# Side-chain swaps on an antibody against a YkgJ family protein

The starting design is an antibody Fv that sits on a YkgJ family cysteine cluster protein from Thermoprotei, making much of its contact through the heavy chain's CDR-H3 loop.

Target: MRYFTWKRDYCTKCGKCCLETEMILLRSDIERIKSLGYDESFFVREIYGYKVLKNANGHCVFYNPLTKKCRIYPARPIGCRLYPIIYDEERGVTVDSYCPLANTVTKDELRRASRIIDKIVDELSRS

Starting design: VH: EVKLQESGAELVKPGASVKLSCKASGYKSKIKILDWVKQRPGQGLEWIGNINIGLRYSNYNEKFKNKATLTVDTSSSTAYMQLSSLTSDDSAVYYCARGVVVLINLGRRRLDFWGQGTSVTVSS VL: DIVMTQSQKFMSTSVGDRVSITCKASQNVYIFVSWYQQKPGKSPKPLIYWASNRYTGVPDRFTGSRSGTDFTLTISNVQSEDLADYFCEQGFKKYVTFGAGTKLELK

Here is the predicted structure of the unmutated complex.
Amino acid sequence: MRYFTWKRDYCTKCGKCCLETEMILLRSDIERIKSLGYDESFFVREIYGYKVLKNANGHCVFYNPLTKKCRIYPARPIGCRLYPIIYDEERGVTVDSYCPLANTVTKDELRRASRIIDKIVDELSRS
Amino acid sequence: EVKLQESGAELVKPGASVKLSCKASGYKSKIKILDWVKQRPGQGLEWIGNINIGLRYSNYNEKFKNKATLTVDTSSSTAYMQLSSLTSDDSAVYYCARGVVVLINLGRRRLDFWGQGTSVTVSS
Amino acid sequence: DIVMTQSQKFMSTSVGDRVSITCKASQNVYIFVSWYQQKPGKSPKPLIYWASNRYTGVPDRFTGSRSGTDFTLTISNVQSEDLADYFCEQGFKKYVTFGAGTKLELK
């Protein structure tokens, strides 16, 4: 699966989605982060039986709220790369208005993300 | 079209247990999450917990952790809630409801379809 | 736990009026508040999700808004079928909590 790439760098300006995060982790995300030297117990928890990023002190374990930077930014999970694009069971592939930069998402970015999100949904449905 | 069919009304004695059911059908997603909500007569709504039908993974409101047990029969897409050690405070209508699946960031929940409710009356 | 407070238990109105039902969250829940309508003997009917999004089939006279932790359901041009209980709900994290409800009555 190819990583989704923004034409601009959202996360270095914000980090709101890193606060009280429930961002999904695919198997490939977990393996990539482990290859950096992190143990699963440091960054993985479960919600509804799905693996998601772990918080400490109200934010993602990899996020520094003082600098607004992610320690693993180049290796961040696919969900973090796609956000604010999300999948909603009733709305389909859409933009999460919670993100302050939601208005900047173009139609081309939504189209590219839709293909990736369809694969993610298929993967999670097979468990 | 989403459909949630709940089991019929229950009249039970204090100290007993009761098992309620909710059969789910018509979900668009293969990922099915179902929530349970309590409403005492003339009172508001209390969230009990939810269950992922496919993975049999449940979460509970701490208040109900020792009262309610959520289980599921994945093959029939039927969720169950057992209420134990019943008292008059457990007399209520119990709803099952669909928790809409949101992926990428999971915590954006809403209950967009509700069953008809099951009345439980605890009397001596 | 996040407490959702609906300070008015009852509100009186007339057909054609505009009414606003309020709900305050005890902490930041961002936009993740929903509104439900419930008539006697019926299950709750979803109206609004994520503060301001109407569900399909919900009339335009129902609007939702947010200011910080304060959430408002506004019903313009109240109709007799709008007389019901209205509950707010937060779904920000793994727990869901509801307001105690506001009963909308005719004068």

Antibody residues carry HC or LC for heavy or light chain, and all others are the target's. Numbering runs sequentially along each chain. The structures and effects here come from a prediction model, not measurement, and real binding may differ.

CDR-H3 pairs its backbone with E22, I24, Y87 and E89, and its arginines meet D88, E89, E90 and D96. CDR-H1 and CDR-H2 gather around Y48 and Y50, while the light chain touches K16, E20, R91 and Y98. Each mutant is built on, and compared with, the best design so far, called the working design.

## HC R98Y

In the HC R98Y mutant, the predicted hold on the target is weaker. The arginine, at the base of CDR-H3, forms salt bridges with E89 and E90. Tyrosine offers only a hydrogen bond to E89, and HC K28 loses its bridge to E90 too. This acidic loop seems to prefer a positive partner.

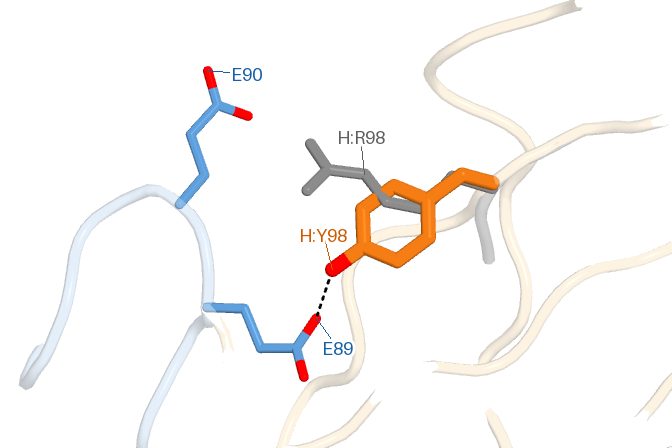
HC R98Y beside E89 and E90, with the old side chain gray, the new one orange and target residues blue. The close-ups each come from a single predicted structure, whose polar contacts are dashed; some don't hold up in repeat predictions, and the text doesn't count them.

## LC K94E

LC K94E is predicted to make the antibody a more potent binder. The CDR-L3 lysine only grazes E22, whereas glutamate forms a salt bridge with R45 and rests against I47 and Y48. Those gains apparently outweigh having a negative charge near E22. The swap joins the working design.

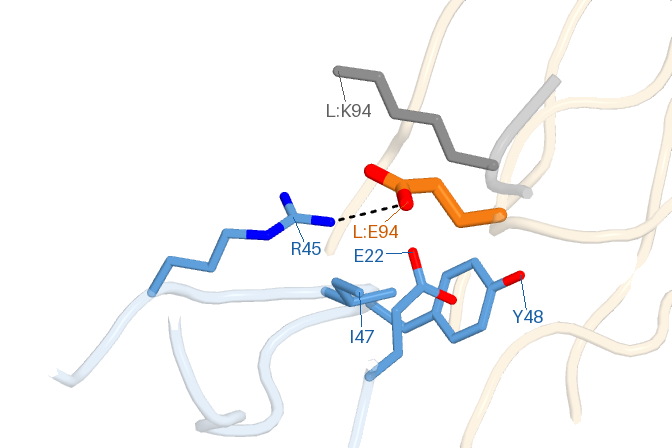
LC K94E with E22, R45, I47 and Y48.

## HC V100L

HC V100L comes out roughly neutral for predicted affinity. This CDR-H3 side chain trades contact with E90 for contact with E89. Some packing appears elsewhere, but the salt bridges from HC K28 to E90 and HC R98 to E89 disappear, so gains and losses may cancel. Valine stays.

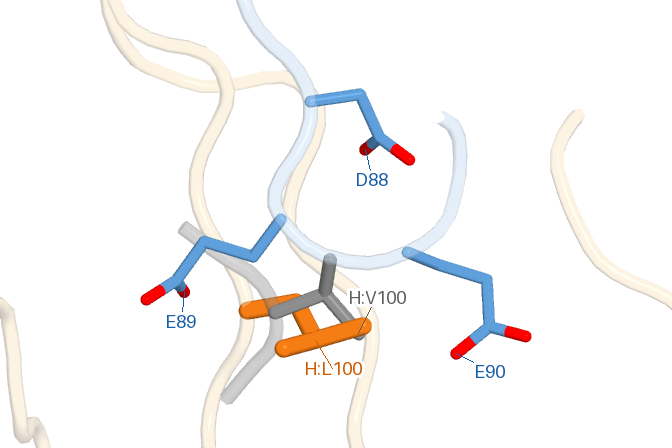
HC V100L with D88, E89 and E90.

## HC I31F

With HC I31F, the modelled grip on the target is stronger. Isoleucine in CDR-H1 touches only Y50. Phenylalanine keeps that contact and reaches V121 and L124 on a target helix, probably covering more of this hydrophobic surface. HC S29 also gains a hydrogen bond to E89. The swap is carried forward.

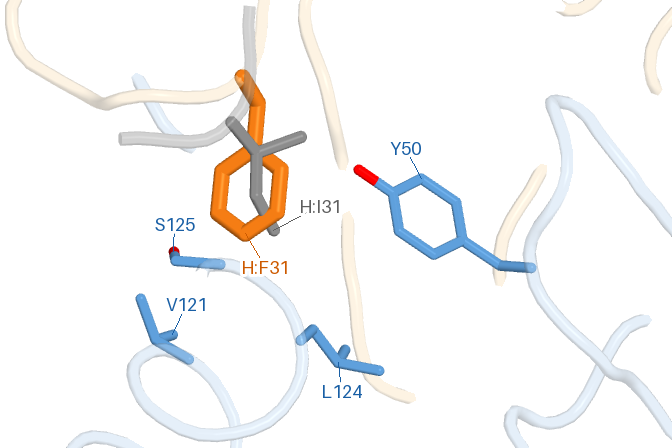
HC I31F with Y50, V121, L124 and S125.

## HC V102Y/I104V/L106I

These CDR-H3 swaps together are expected to make binding less potent. HC V102 only brushes the target, while tyrosine lies against I86 and D88 and hydrogen-bonds to D96. However, HC V104 moves its backbone pairing from I24 to M23 and leaves G79, and HC I106 loses I24 and Y48 while picking up I47. The loop may be seated less well, though no single swap can be blamed.

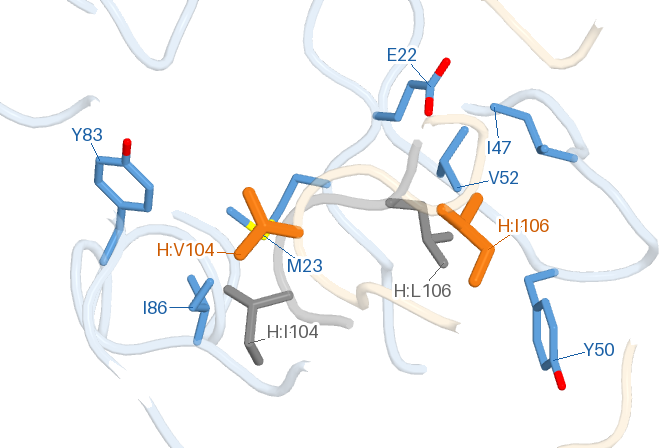
HC I104V and HC L106I with E22, M23, I47, Y50, V52, Y83 and I86.

## HC R110T

HC R110T sharply reduces predicted affinity. The CDR-H3 arginine forms a salt bridge with D88, but short, neutral threonine finds no lasting contact. HC S29 and HC V101 also lose contacts with E89, suggesting that the bridge steadies the surrounding interface.

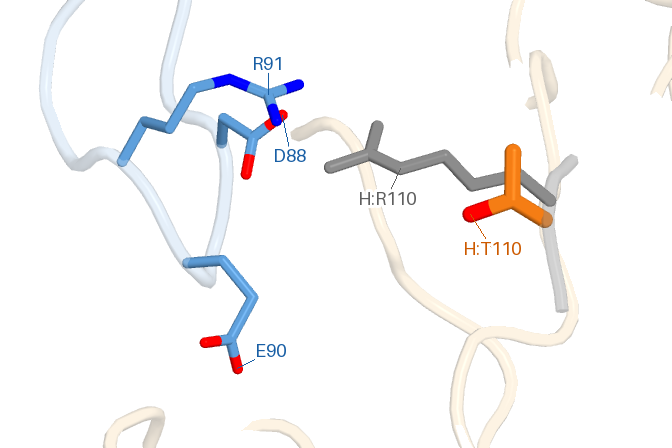
HC R110T with D88, E90 and R91.

## HC V102P

The HC V102P mutant has a weaker computed hold. Valine and proline both merely skim I86, Y87 and D88, so local contacts don't explain it. Proline restricts the backbone, and its effect may travel: HC F31 loses V121 and L124.

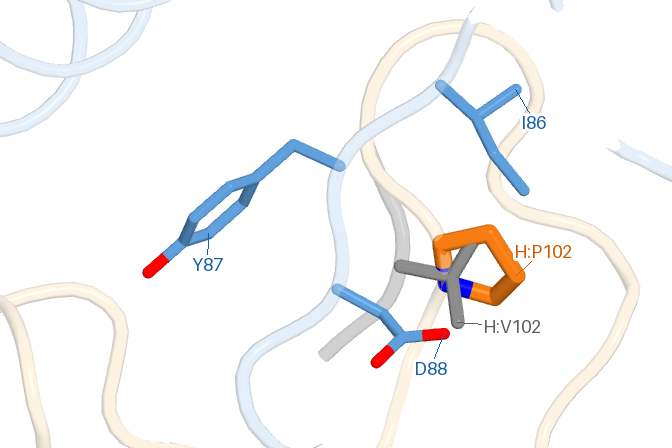
HC V102P with I86, Y87 and D88.

## HC F31T/L103P and LC E94V

This combination is predicted to leave the antibody far less potent. The model cannot place it reliably, so its new contacts are unknown. It removes hydrophobic side chains that meet L124, the backbone NH of HC L103 where the loop pairs with Y87, and the charge facing R45. Any of these could contribute.

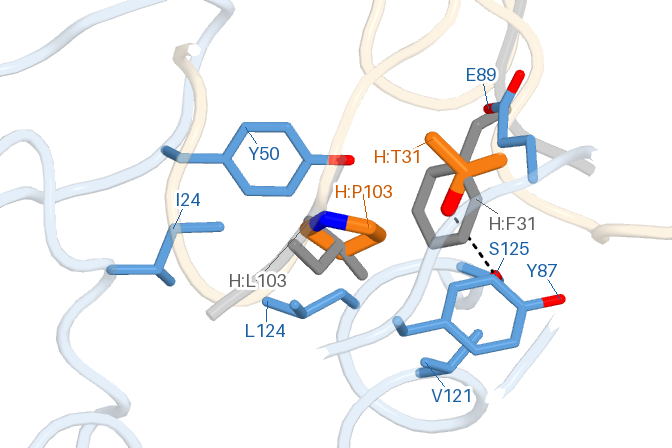
HC F31T and HC L103P with I24, Y50, Y87, E89, V121, L124 and S125.

## HC N52Y

For HC N52Y, the forecast is a large drop in affinity. The CDR-H2 asparagine hydrogen-bonds to Y50 and the backbone of Y48. Tyrosine touches both residues but makes neither bond, and HC I33 loses contact with Y48. A small polar side chain seems to fit here better than a ring.

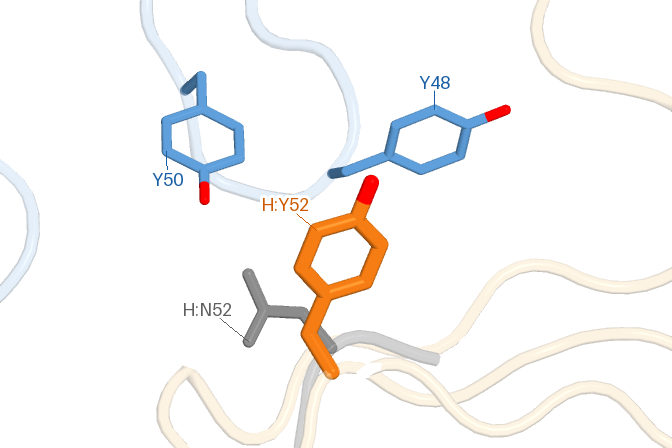
HC N52Y with Y48 and Y50.

## HC N50D

In the HC N50D mutant, the modelled hold is looser. Both side chains lie against Y48 from CDR-H2, and the only contact lost is between LC E94 and Y48. That explains little, although burying a charge beside an aromatic ring could be costly.

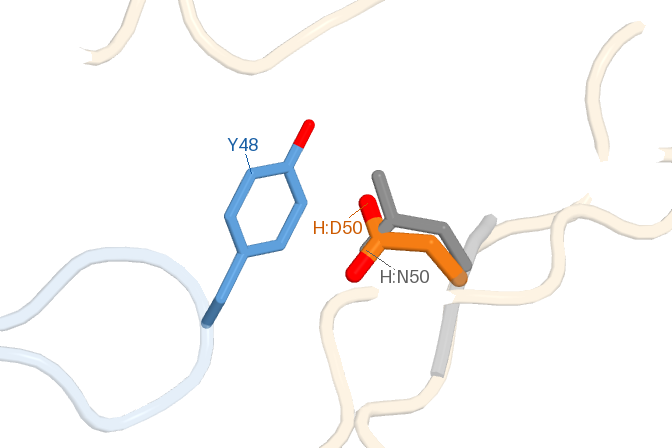
HC N50D with Y48.

## HC Y57L

HC Y57L is expected to leave potency about the same. Leucine keeps the CDR-H2 tyrosine's contacts with Y48 and G49 but gives up E46, and HC N52 loses its hydrogen bond to Y50. Neither seems essential here. The working design keeps tyrosine.

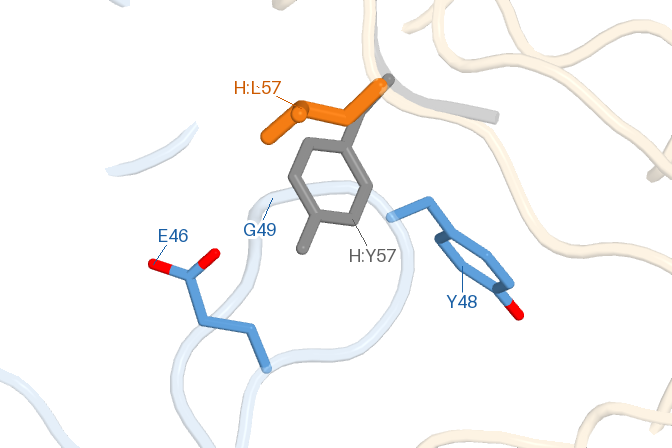
HC Y57L with E46, Y48 and G49.

## HC L103Q

HC L103Q counts as strongly affinity-reducing in the prediction. Glutamine preserves this CDR-H3 position's backbone pairing and packing with Y87, but loses L124. A polar amide is probably a poor match for the hydrophobic surface that leucine covers.

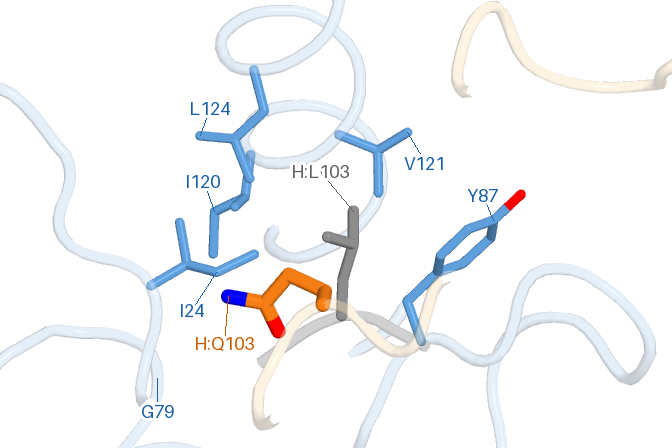
HC L103Q with I24, G79, Y87, I120, V121 and L124.

## HC G99H/R110S and LC E94D

With these swaps, the predicted grip is much weaker. Glycine in CDR-H3 hardly touches E89, while histidine reaches Y48. HC S110 loses the salt bridge to D88, and the shorter LC D94 keeps I47 and Y48 but loses its bridge to R45. The result echoes HC R110T, though this mutant cannot separate the causes.

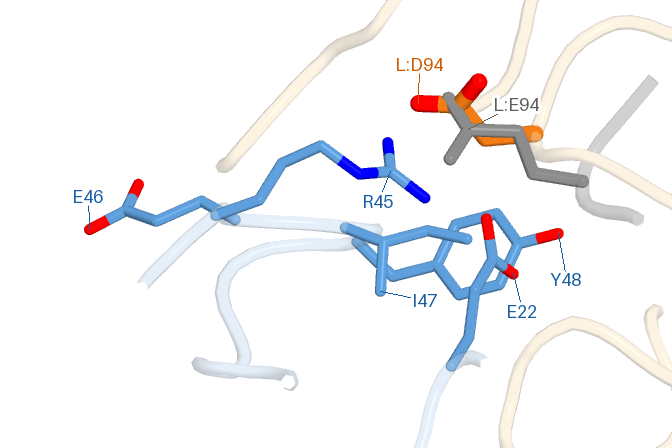
LC E94D with E22, R45, E46, I47 and Y48.

## HC L103F

HC L103F is predicted to lower potency. Phenylalanine keeps Y87 and L124 and adds I24 and I120, while nearby HC N105 loses its packing against M23. More contact does not mean a better fit. Taken with the glutamine mutant, this suggests a site that prefers leucine's shape as well as its hydrophobicity.

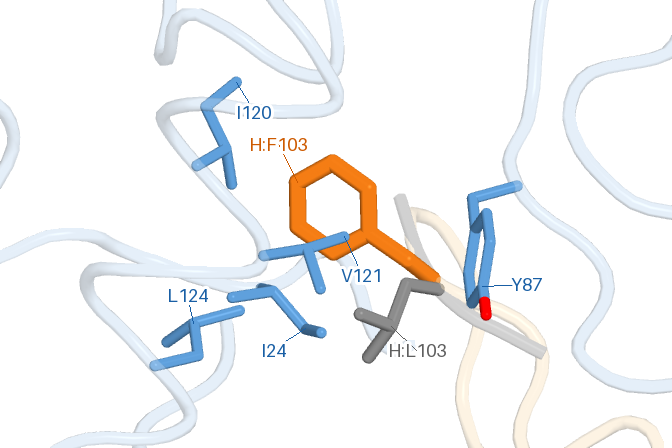
HC L103F with I24, Y87, I120, V121 and L124.

## HC V101H

HC V101H brings a steep fall in computed affinity. Histidine retains valine's backbone bonds and packing with E89, so the cause is not evident at this CDR-H3 position. Elsewhere, HC N52 loses contacts with Y48 and Y50, and HC R98 loses its bridge to E89. The larger ring may unsettle neighboring loops.

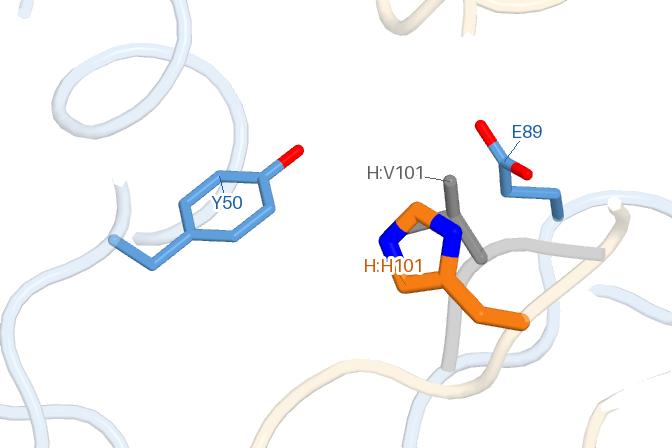
HC V101H with Y50 and E89.

## HC I33L/N59R/N105Y

In this mutant, the predicted hold on the target is stronger. HC L33 meets Y48 as isoleucine does, and HC R59 makes no lasting contact where asparagine grazes Y48. In CDR-H3, HC N105 touches E22 and M23 and hydrogen-bonds to their backbones. Tyrosine bonds to the backbones of C17 and E22 and extends the packing to C17, T21 and Y83. That broader footprint is a plausible explanation, but no swap is tested alone. All are kept.

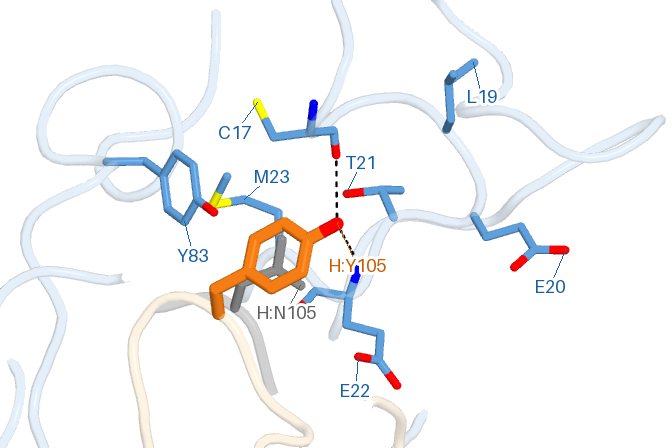
HC N105Y with C17, L19, E20, T21, E22, M23 and Y83.

## The final design

The best design overall combines HC I31F/I33L/N59R/N105Y with LC K94E. Its predicted binding is far better than the starting design's, and its interface is modelled with confidence.

Final design: VH: EVKLQESGAELVKPGASVKLSCKASGYKSKFKLLDWVKQRPGQGLEWIGNINIGLRYSRYNEKFKNKATLTVDTSSSTAYMQLSSLTSDDSAVYYCARGVVVLIYLGRRRLDFWGQGTSVTVSS VL: DIVMTQSQKFMSTSVGDRVSITCKASQNVYIFVSWYQQKPGKSPKPLIYWASNRYTGVPDRFTGSRSGTDFTLTISNVQSEDLADYFCEQGFKEYVTFGAGTKLELK

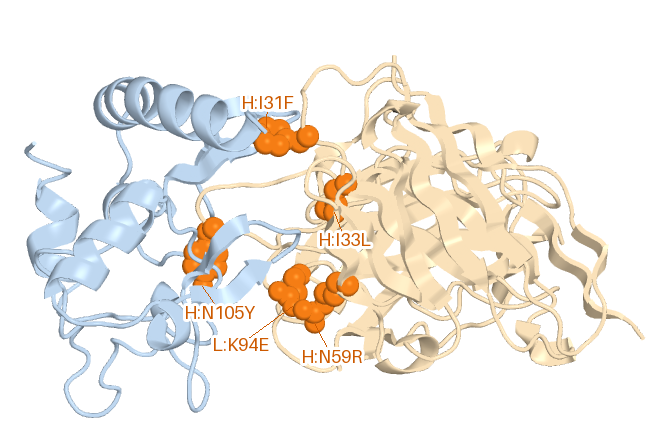
The final complex, with the target pale blue, the antibody pale orange and the side chains that differ from the start as orange spheres.

## What this target wants

The predictions favor a CDR-H3 that keeps its backbone pairing with E22, I24, Y87 and E89, with arginines at HC 98 and HC 110 facing the acidic D88 to E90 stretch. Neutral replacements fare worse at both positions, especially HC 110.

The hydrophobic surface around Y50, Y87 and L124 is best served by phenylalanine at HC 31 and leucine at HC 103, where both a polar side chain and an aromatic one lower predicted affinity. Near Y48, the model prefers small, neutral asparagines at HC 50 and HC 52. It also favors glutamate over lysine at LC 94. That residue still meets I47 and Y48 in the final design, although its bridge to R45 no longer appears.

Tyrosine at HC 105 looks promising, with support only from a combined mutant, while HC 57 and HC 100 tolerate leucine. The predictions argue against histidine at HC 101, proline at HC 102, and choosing a larger side chain simply because it touches more of the target.